Client: Which surface of the target, a Collinsella toxin, does my nanobody cover?

Target: MDVEIHPNAKKHLTEKQVLGAWFAVTECIRRESEDEPPRWLAIGWLPDGQSVELVAVELIRGWLIIHALSPVQKKFWQEIERARQRGR

Starting nanobody: QVQLVETGGGLVQPGGSLRLSCTASGFTFSESVMNWVRQAPGKGLEWLSLIWPDGSSTSYADSVKGRFTISRDNAKNTLYLQMNSLQPDDTAVYFCARYILLDGGRFLPLLEHWGQGTQVTVSS

Modelled complex:
């Protein structure tokens, strides 16, 4: 499975940090939207305990990470929480 | 219903080796991407390694590459981690977990289920 990292996802984190967080995800939802390809919102973790917000899009053979930021921002967490309350 | 039980931890000296095991039940182990992760005291979660359902592909974090080897025995529903050249920084609780498989052979690296973990302590 391929994981590609868009340059925008490496503005604040290294490629190693982004990959490490993506493989250590504990919360994940698919955003309800008209976007193609669909976006997935995730919360992953770094070894030092910092949280990472991640946005990924599906590829045919894997994922493209289009956004990564540490720590997780309040609006991002709230979007995931609202989606979980809707059963997503 | 999904159950993962890690065993094989213990106290070892620096440079030592351990083999961890993870016994799975409640899901089709042979169809799952399996993982090892660890959490050091007071630290965050660190992904270490994954292995494909048939064992055909493995991947490792840079921190353990060359020292740790992931393997699986689908007939026994068991995942393994051979850990060599252990150092004090490898001290942690080690967990096995599965990823969710999606359509088209893609997996979502969401750590949905994990066991109680097994403690590894590297100290003289």
């Amino acid at each position: 499975m391929d994981v590609e990292i868009h340059p925008n996802a490496k503005k604040h984190l290294t490629e190693k940090q982004v990959l490490g967080a993506w493989f250590a995800v504990t919360e994940c939802i698919r955003r309800e939207s008209e976007d193609e390809p669909p976006r997935w919102l995730a919360i992953g973790w770094l070894p030092d305990g910092q949280s990472v917000e991640l946005v990924a899009v599906e590829l045919i053979r894997g994922w493209l990470i289009i956004h990564a930021l540490s720590p997780v921002q309040k609006k991002f967490w709230q979007e995931i929480e609202r989606a979980r309350q809707r059963g997503r | 219903q999904v159950q993962l039980v890690e065993t094989g931890g213990g106290l070892v000296q620096p440079g030592g080796s351990l083999r961890l095991s993870c016994t799975a039940s409640g899901f089709t182990f042979s169809e799952s991407v399996m993982n090892w992760v660890r959490q050091a005291p007071g630290k965050g979660l660190e992904w270490l390694s994954l292995i494909w359902p048939d064992g055909s592909s493995t991947s490792y974090a840079d921190s353990v590459k060359g020292r740790f080897t992931i393997s699986r025995d689908n007939a026994k529903n068991t995942l393994y981690l051979q850990m060599n050249s252990l150092q004090p920084d490898d001290t942690a609780v080690y967990f096995c977990a599965r990823y969710i498989l999606l359509d088209g052979g893609r997996f979502l690296p969401l750590l949905e289920h994990w066991g109680q973990g097994t403690q590894v302590t590297v100290s003289s």

Consultant: It covers a largely hydrophobic patch around the toxin's Phe23 and Trp63, the stretch from Ala24 to Cys28, and an edge bearing the acidic Glu58. The nanobody's CDR3 loop makes most of the contacts, helped by CDR2 and the framework. Numbering is sequential along each chain, with no antibody scheme. All structures and binding effects here are a prediction model's presumably sensible guesses, not measurements.

Client: The first step puts phenylalanine in place of Leu102, in CDR3. What happens?

Consultant: It badly underperforms the starting design in silico. Leucine rests against the toxin's Trp63, whereas the variant has no reliably predicted binding position. The larger, rigid ring may not fit there.

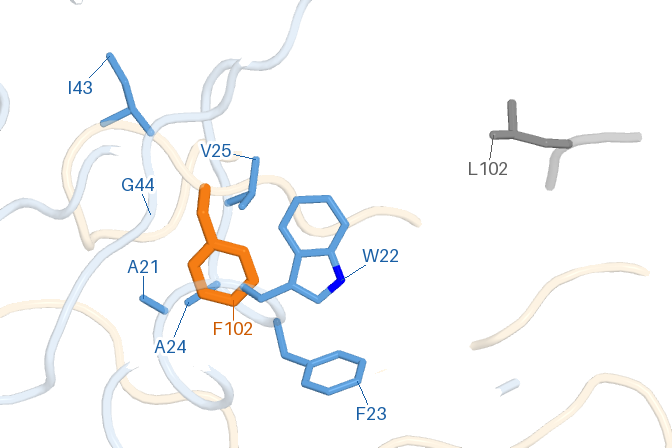
Phenylalanine (orange) in place of Leu102 (gray), overlaid on the earlier pose, with toxin residues including Trp22 and Phe23 in blue. Only one of the repeated predictions is pictured each time, with dashes for its possible hydrogen bonds; the discussion ignores those that don't recur across predictions.

Client: And histidine in place of Leu110, in the same loop?

Consultant: That is far inferior by the score. Leucine lies along the toxin's Val25 to Cys28, and with histidine the model cannot settle on a complex. A polar ring probably suits this stretch poorly.

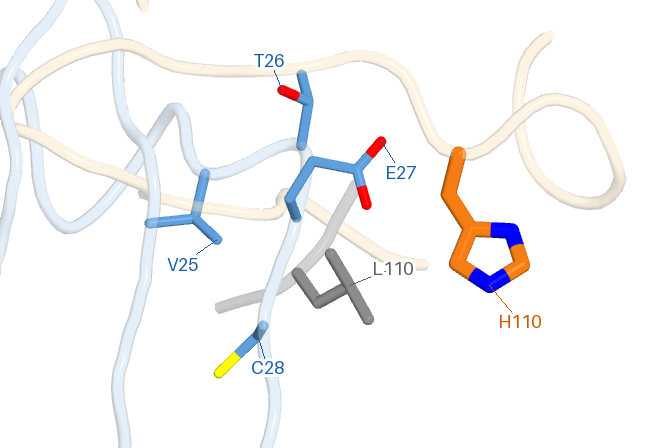
Histidine in place of Leu110, overlaid on the earlier pose beside toxin Val25 to Cys28.

Client: What about leucine in place of the neighbouring Pro109?

Consultant: The nanobody is much less likely to bind, by the model. Proline sits against the toxin's Trp22 and Phe23, and the docking becomes uncertain without it. Its ring restricts the backbone, which may hold CDR3 in shape.

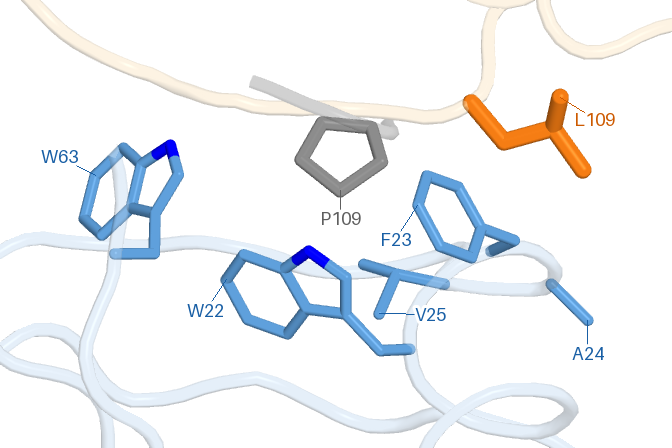
Leucine in place of Pro109, with toxin Trp22, Phe23 and Trp63.

Client: How does asparagine in place of Leu110 fare?

Consultant: It underperforms in silico. No dependable arrangement replaces leucine's contact with the toxin's Val25 to Cys28, perhaps because a polar amide offers too little hydrophobic surface.

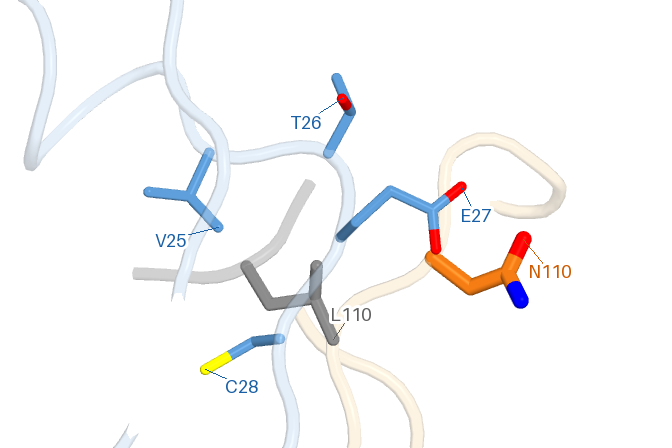
Asparagine in place of Leu110, overlaid on the earlier pose beside toxin Val25 to Cys28.

Client: And methionine in place of Pro109?

Consultant: By the score, it is far inferior. The model loses confidence in the complex, including the contact with the toxin's Trp22 and Phe23. Methionine and leucine are both hydrophobic, so proline's shape seems to be what matters.

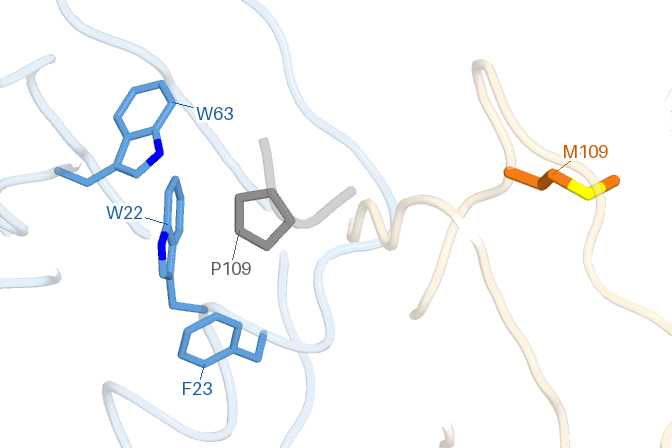
Methionine in place of Pro109, overlaid on the earlier pose near toxin Trp22, Phe23 and Trp63.

Client: What does aspartate in place of Tyr99, also in CDR3, do?

Consultant: It makes binding much less likely, by the model. Tyrosine leans on the toxin's Phe23 and hydrogen-bonds to its backbone; the variant cannot be placed reliably. Short, charged aspartate probably cannot do either job.

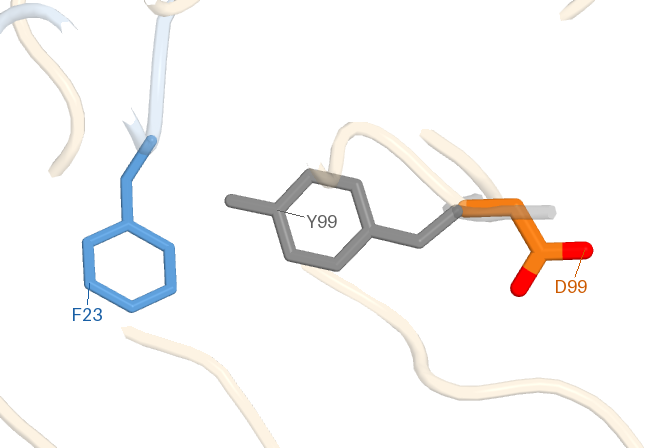
Aspartate in place of Tyr99, overlaid on the earlier pose beside toxin Phe23.

Client: And aspartate in place of CDR3's Arg106?

Consultant: This mutation underperforms heavily in silico. Arginine forms a salt bridge with the toxin's Glu58 and a hydrogen bond to its Leu59 backbone. Aspartate yields no trustworthy complex, plausibly because it sets one negative charge against another.

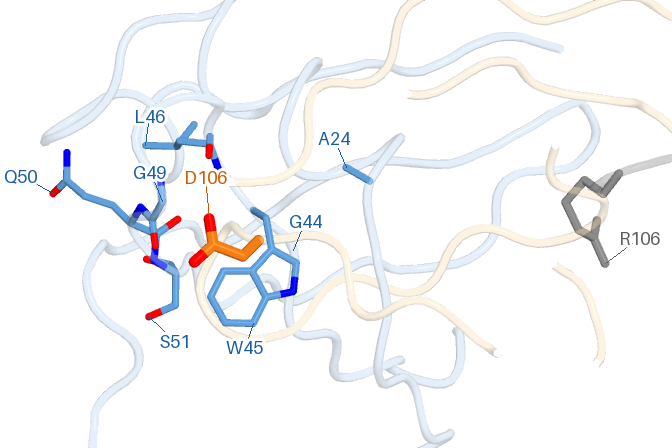
Aspartate in place of Arg106, overlaid on the earlier pose, with toxin Ala24, Trp45 and Leu46.

Client: What about lysine in place of Arg106?

Consultant: It is far superior by the score and becomes the working design. Lysine keeps both of those bonds and adds a hydrogen bond to the toxin's Ile60 backbone. It also trades contact with the toxin's Trp63 for Met1 and Arg61. Its compact charged tip may fit this loop more closely than arginine's broad, flat one.

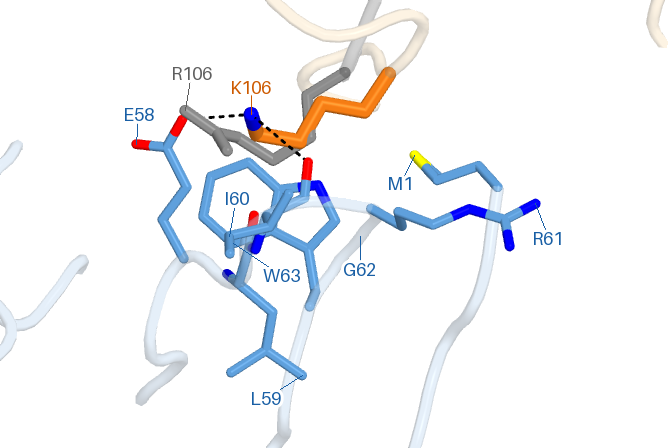
Lysine in place of Arg106, with toxin Met1 and Glu58 to Trp63.

Client: From there, how does valine in place of Leu110 do?

Consultant: It is much less likely to bind than the working design, by the model. Where leucine covers the toxin's Val25 to Cys28, valine leaves the docking unresolved. Though hydrophobic, it is shorter and branches nearer the backbone, so reach and shape probably count too.

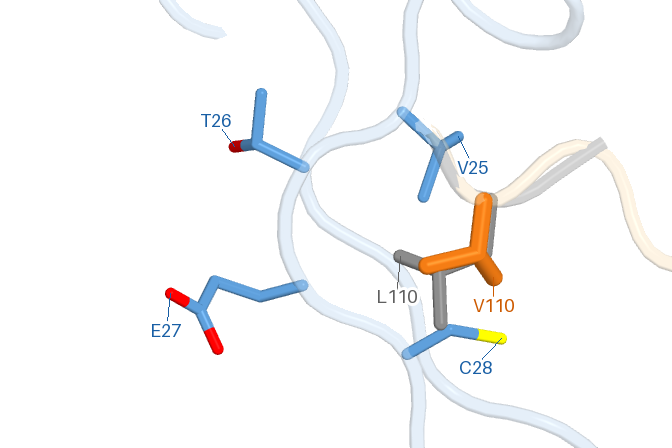
Valine in place of Leu110, with toxin Val25 to Cys28.

Client: And arginine in place of Tyr99?

Consultant: It strongly outperforms the working design in silico and is carried forward with Lys106. Like tyrosine, arginine lies against the toxin's Phe23 and hydrogen-bonds to its backbone, roles that suit a long side chain tipped with donors. Elsewhere, the nanobody's Leu45 reaches toxin Ala24, and Pro109 shifts from toxin Phe23 to Val25 and Cys28. Leu102 leaves toxin Trp63, and Leu108 leaves toxin Cys28. This resettling may contribute, since the contacts at position 99 alone don't explain the gain.

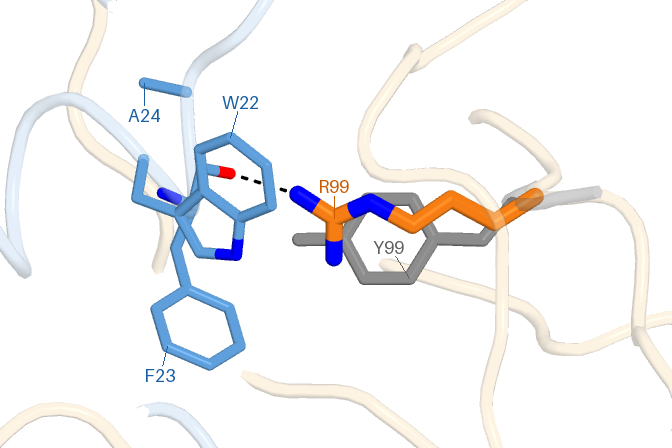
Arginine in place of Tyr99, with toxin Trp22, Phe23 and Ala24.

Client: With Arg99 present, what about arginine in place of Lys106?

Consultant: That step is inferior by the score. The salt bridge to the toxin's Glu58 survives, but the hydrogen bonds to its Leu59 and Ile60 backbone disappear. Charge appears to be only part of lysine's contribution.

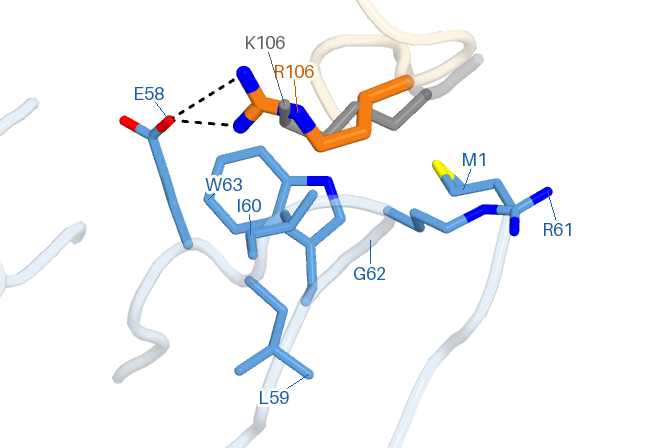
Arginine in place of Lys106, with toxin Met1 and Glu58 to Trp63.

Client: And histidine in place of Leu110, on this working design?

Consultant: Binding is less likely, by the model. Histidine touches the toxin's Val25 and Cys28 but loses Thr26 and Glu27, and the nanobody's Leu45 parts from toxin Ala24. The ring seems to follow this stretch less well than leucine.

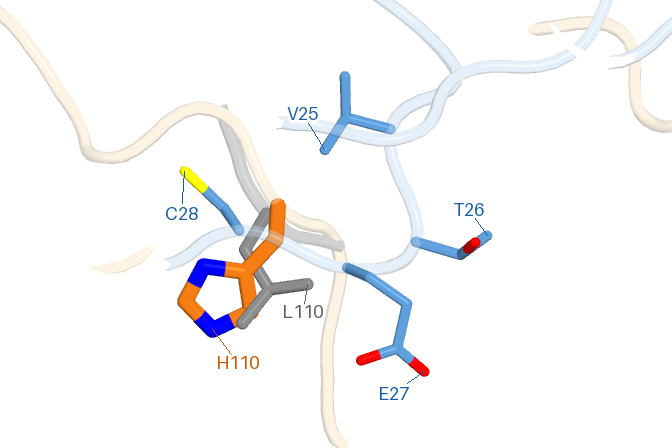
Histidine in place of Leu110, with toxin Val25 to Cys28.

Client: How about threonine in place of Arg99?

Consultant: In silico, it underperforms by a wide margin. Threonine makes no lasting contact with the toxin, probably being too short to reach Phe23. The nanobody's Leu50 also loses that ring, and Lys106 loses toxin Met1 and Arg61.

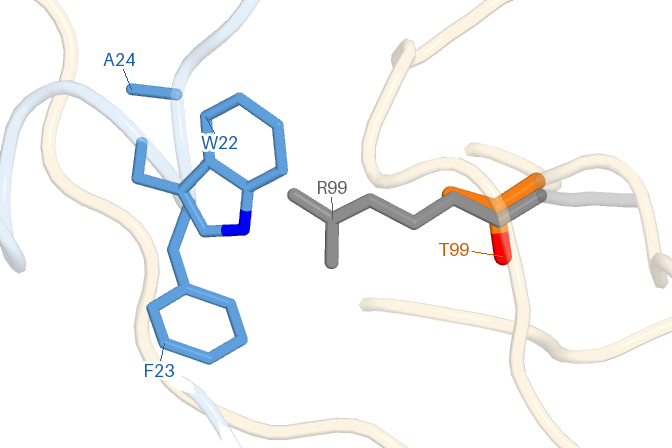
Threonine in place of Arg99, with toxin Trp22, Phe23 and Ala24.

Client: And glycine in place of Arg99?

Consultant: It is far inferior by the score. Without a side chain, both the packing and the hydrogen bond at the toxin's Phe23 vanish. Other contacts rearrange, with Pro109 returning to that ring and Leu102 to toxin Trp63, but apparently they do not compensate.

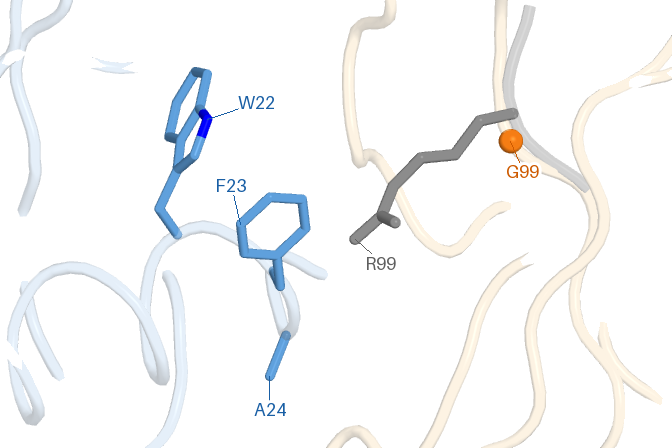
Glycine in place of Arg99, with toxin Trp22, Phe23 and Ala24.

Client: What comes of phenylalanine in place of Lys106?

Consultant: The mutation underperforms in silico. The ring meets the toxin's Met1, Arg61, Gly62 and Trp63, but cannot form lysine's salt bridge or hydrogen bonds, which likely explains the loss.

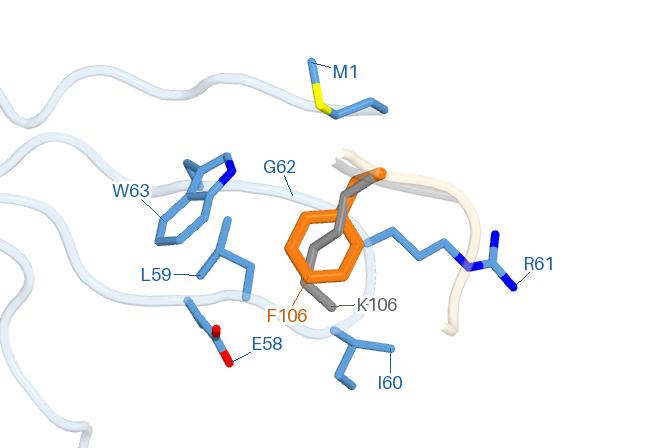
Phenylalanine in place of Lys106, with toxin Met1 and Glu58 to Trp63.

Client: And leucine in place of Lys106?

Consultant: By the model, it is less likely to bind. Leucine still touches the toxin's Glu58, but neither pairs with its charge nor bonds to the nearby backbone. Filling the space seems insufficient.

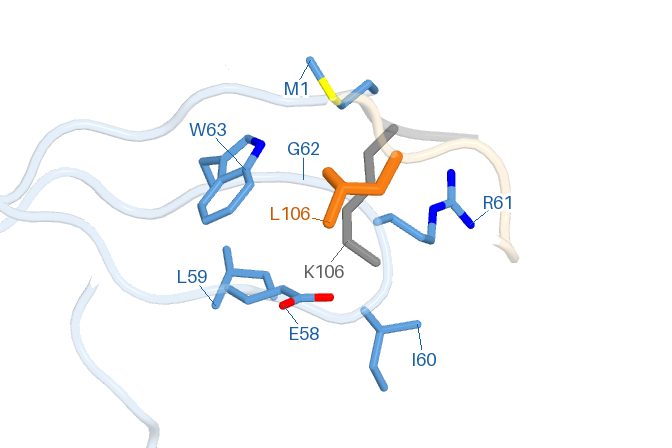
Leucine in place of Lys106, with toxin Met1 and Glu58 to Trp63.

Client: What about tyrosine in place of Leu111, in CDR3?

Consultant: That is far inferior by the score. Leucine nestles against the toxin's Ala24, and its backbone hydrogen-bonds to that of Val25. With tyrosine, no convincing complex emerges; its bulk may push the two backbones apart.

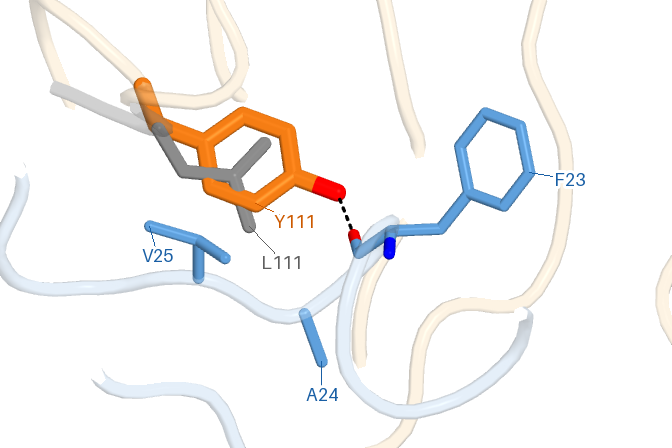
Tyrosine in place of Leu111, with toxin Phe23, Ala24 and Val25.

Client: Which design is best overall?

Consultant: The one with arginine in place of Tyr99 and lysine in place of Arg106. It far outperforms the start in silico, and its interface is predicted with confidence.

Final nanobody: QVQLVETGGGLVQPGGSLRLSCTASGFTFSESVMNWVRQAPGKGLEWLSLIWPDGSSTSYADSVKGRFTISRDNAKNTLYLQMNSLQPDDTAVYFCARRILLDGGKFLPLLEHWGQGTQVTVSS

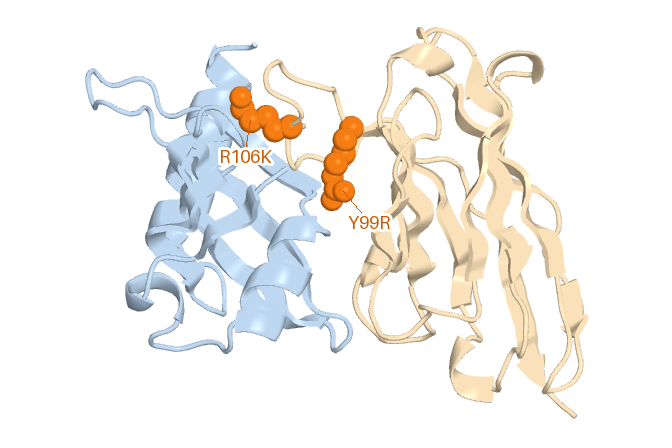
The whole final complex, toxin pale blue and nanobody pale orange, with the Arg99 and Lys106 side chains as orange spheres.

Client: So what does this target want from a binder?

Consultant: The predictions favor a hydrophobic CDR3 segment supported by two long, positively charged side chains. At nanobody position 99 they favor arginine, which reaches the toxin's Phe23 and bonds to its backbone. At 106 they favor lysine, which pairs with the toxin's Glu58 and bonds to the Leu59 and Ile60 backbone.

They also favor keeping Pro109, Leu110 and Leu111 against the toxin's Trp22 and Ala24 to Cys28. The nanobody's Trp47, Leu50 and Phe107 surround toxin Phe23, and Leu108 meets toxin Trp40 and Trp63, although no step tests those positions.

The modelled results argue against short side chains at 99, acidic or purely hydrophobic ones at 106, flexible replacements for Pro109, polar or shorter residues at 110, and aromatic bulk at 102 or 111.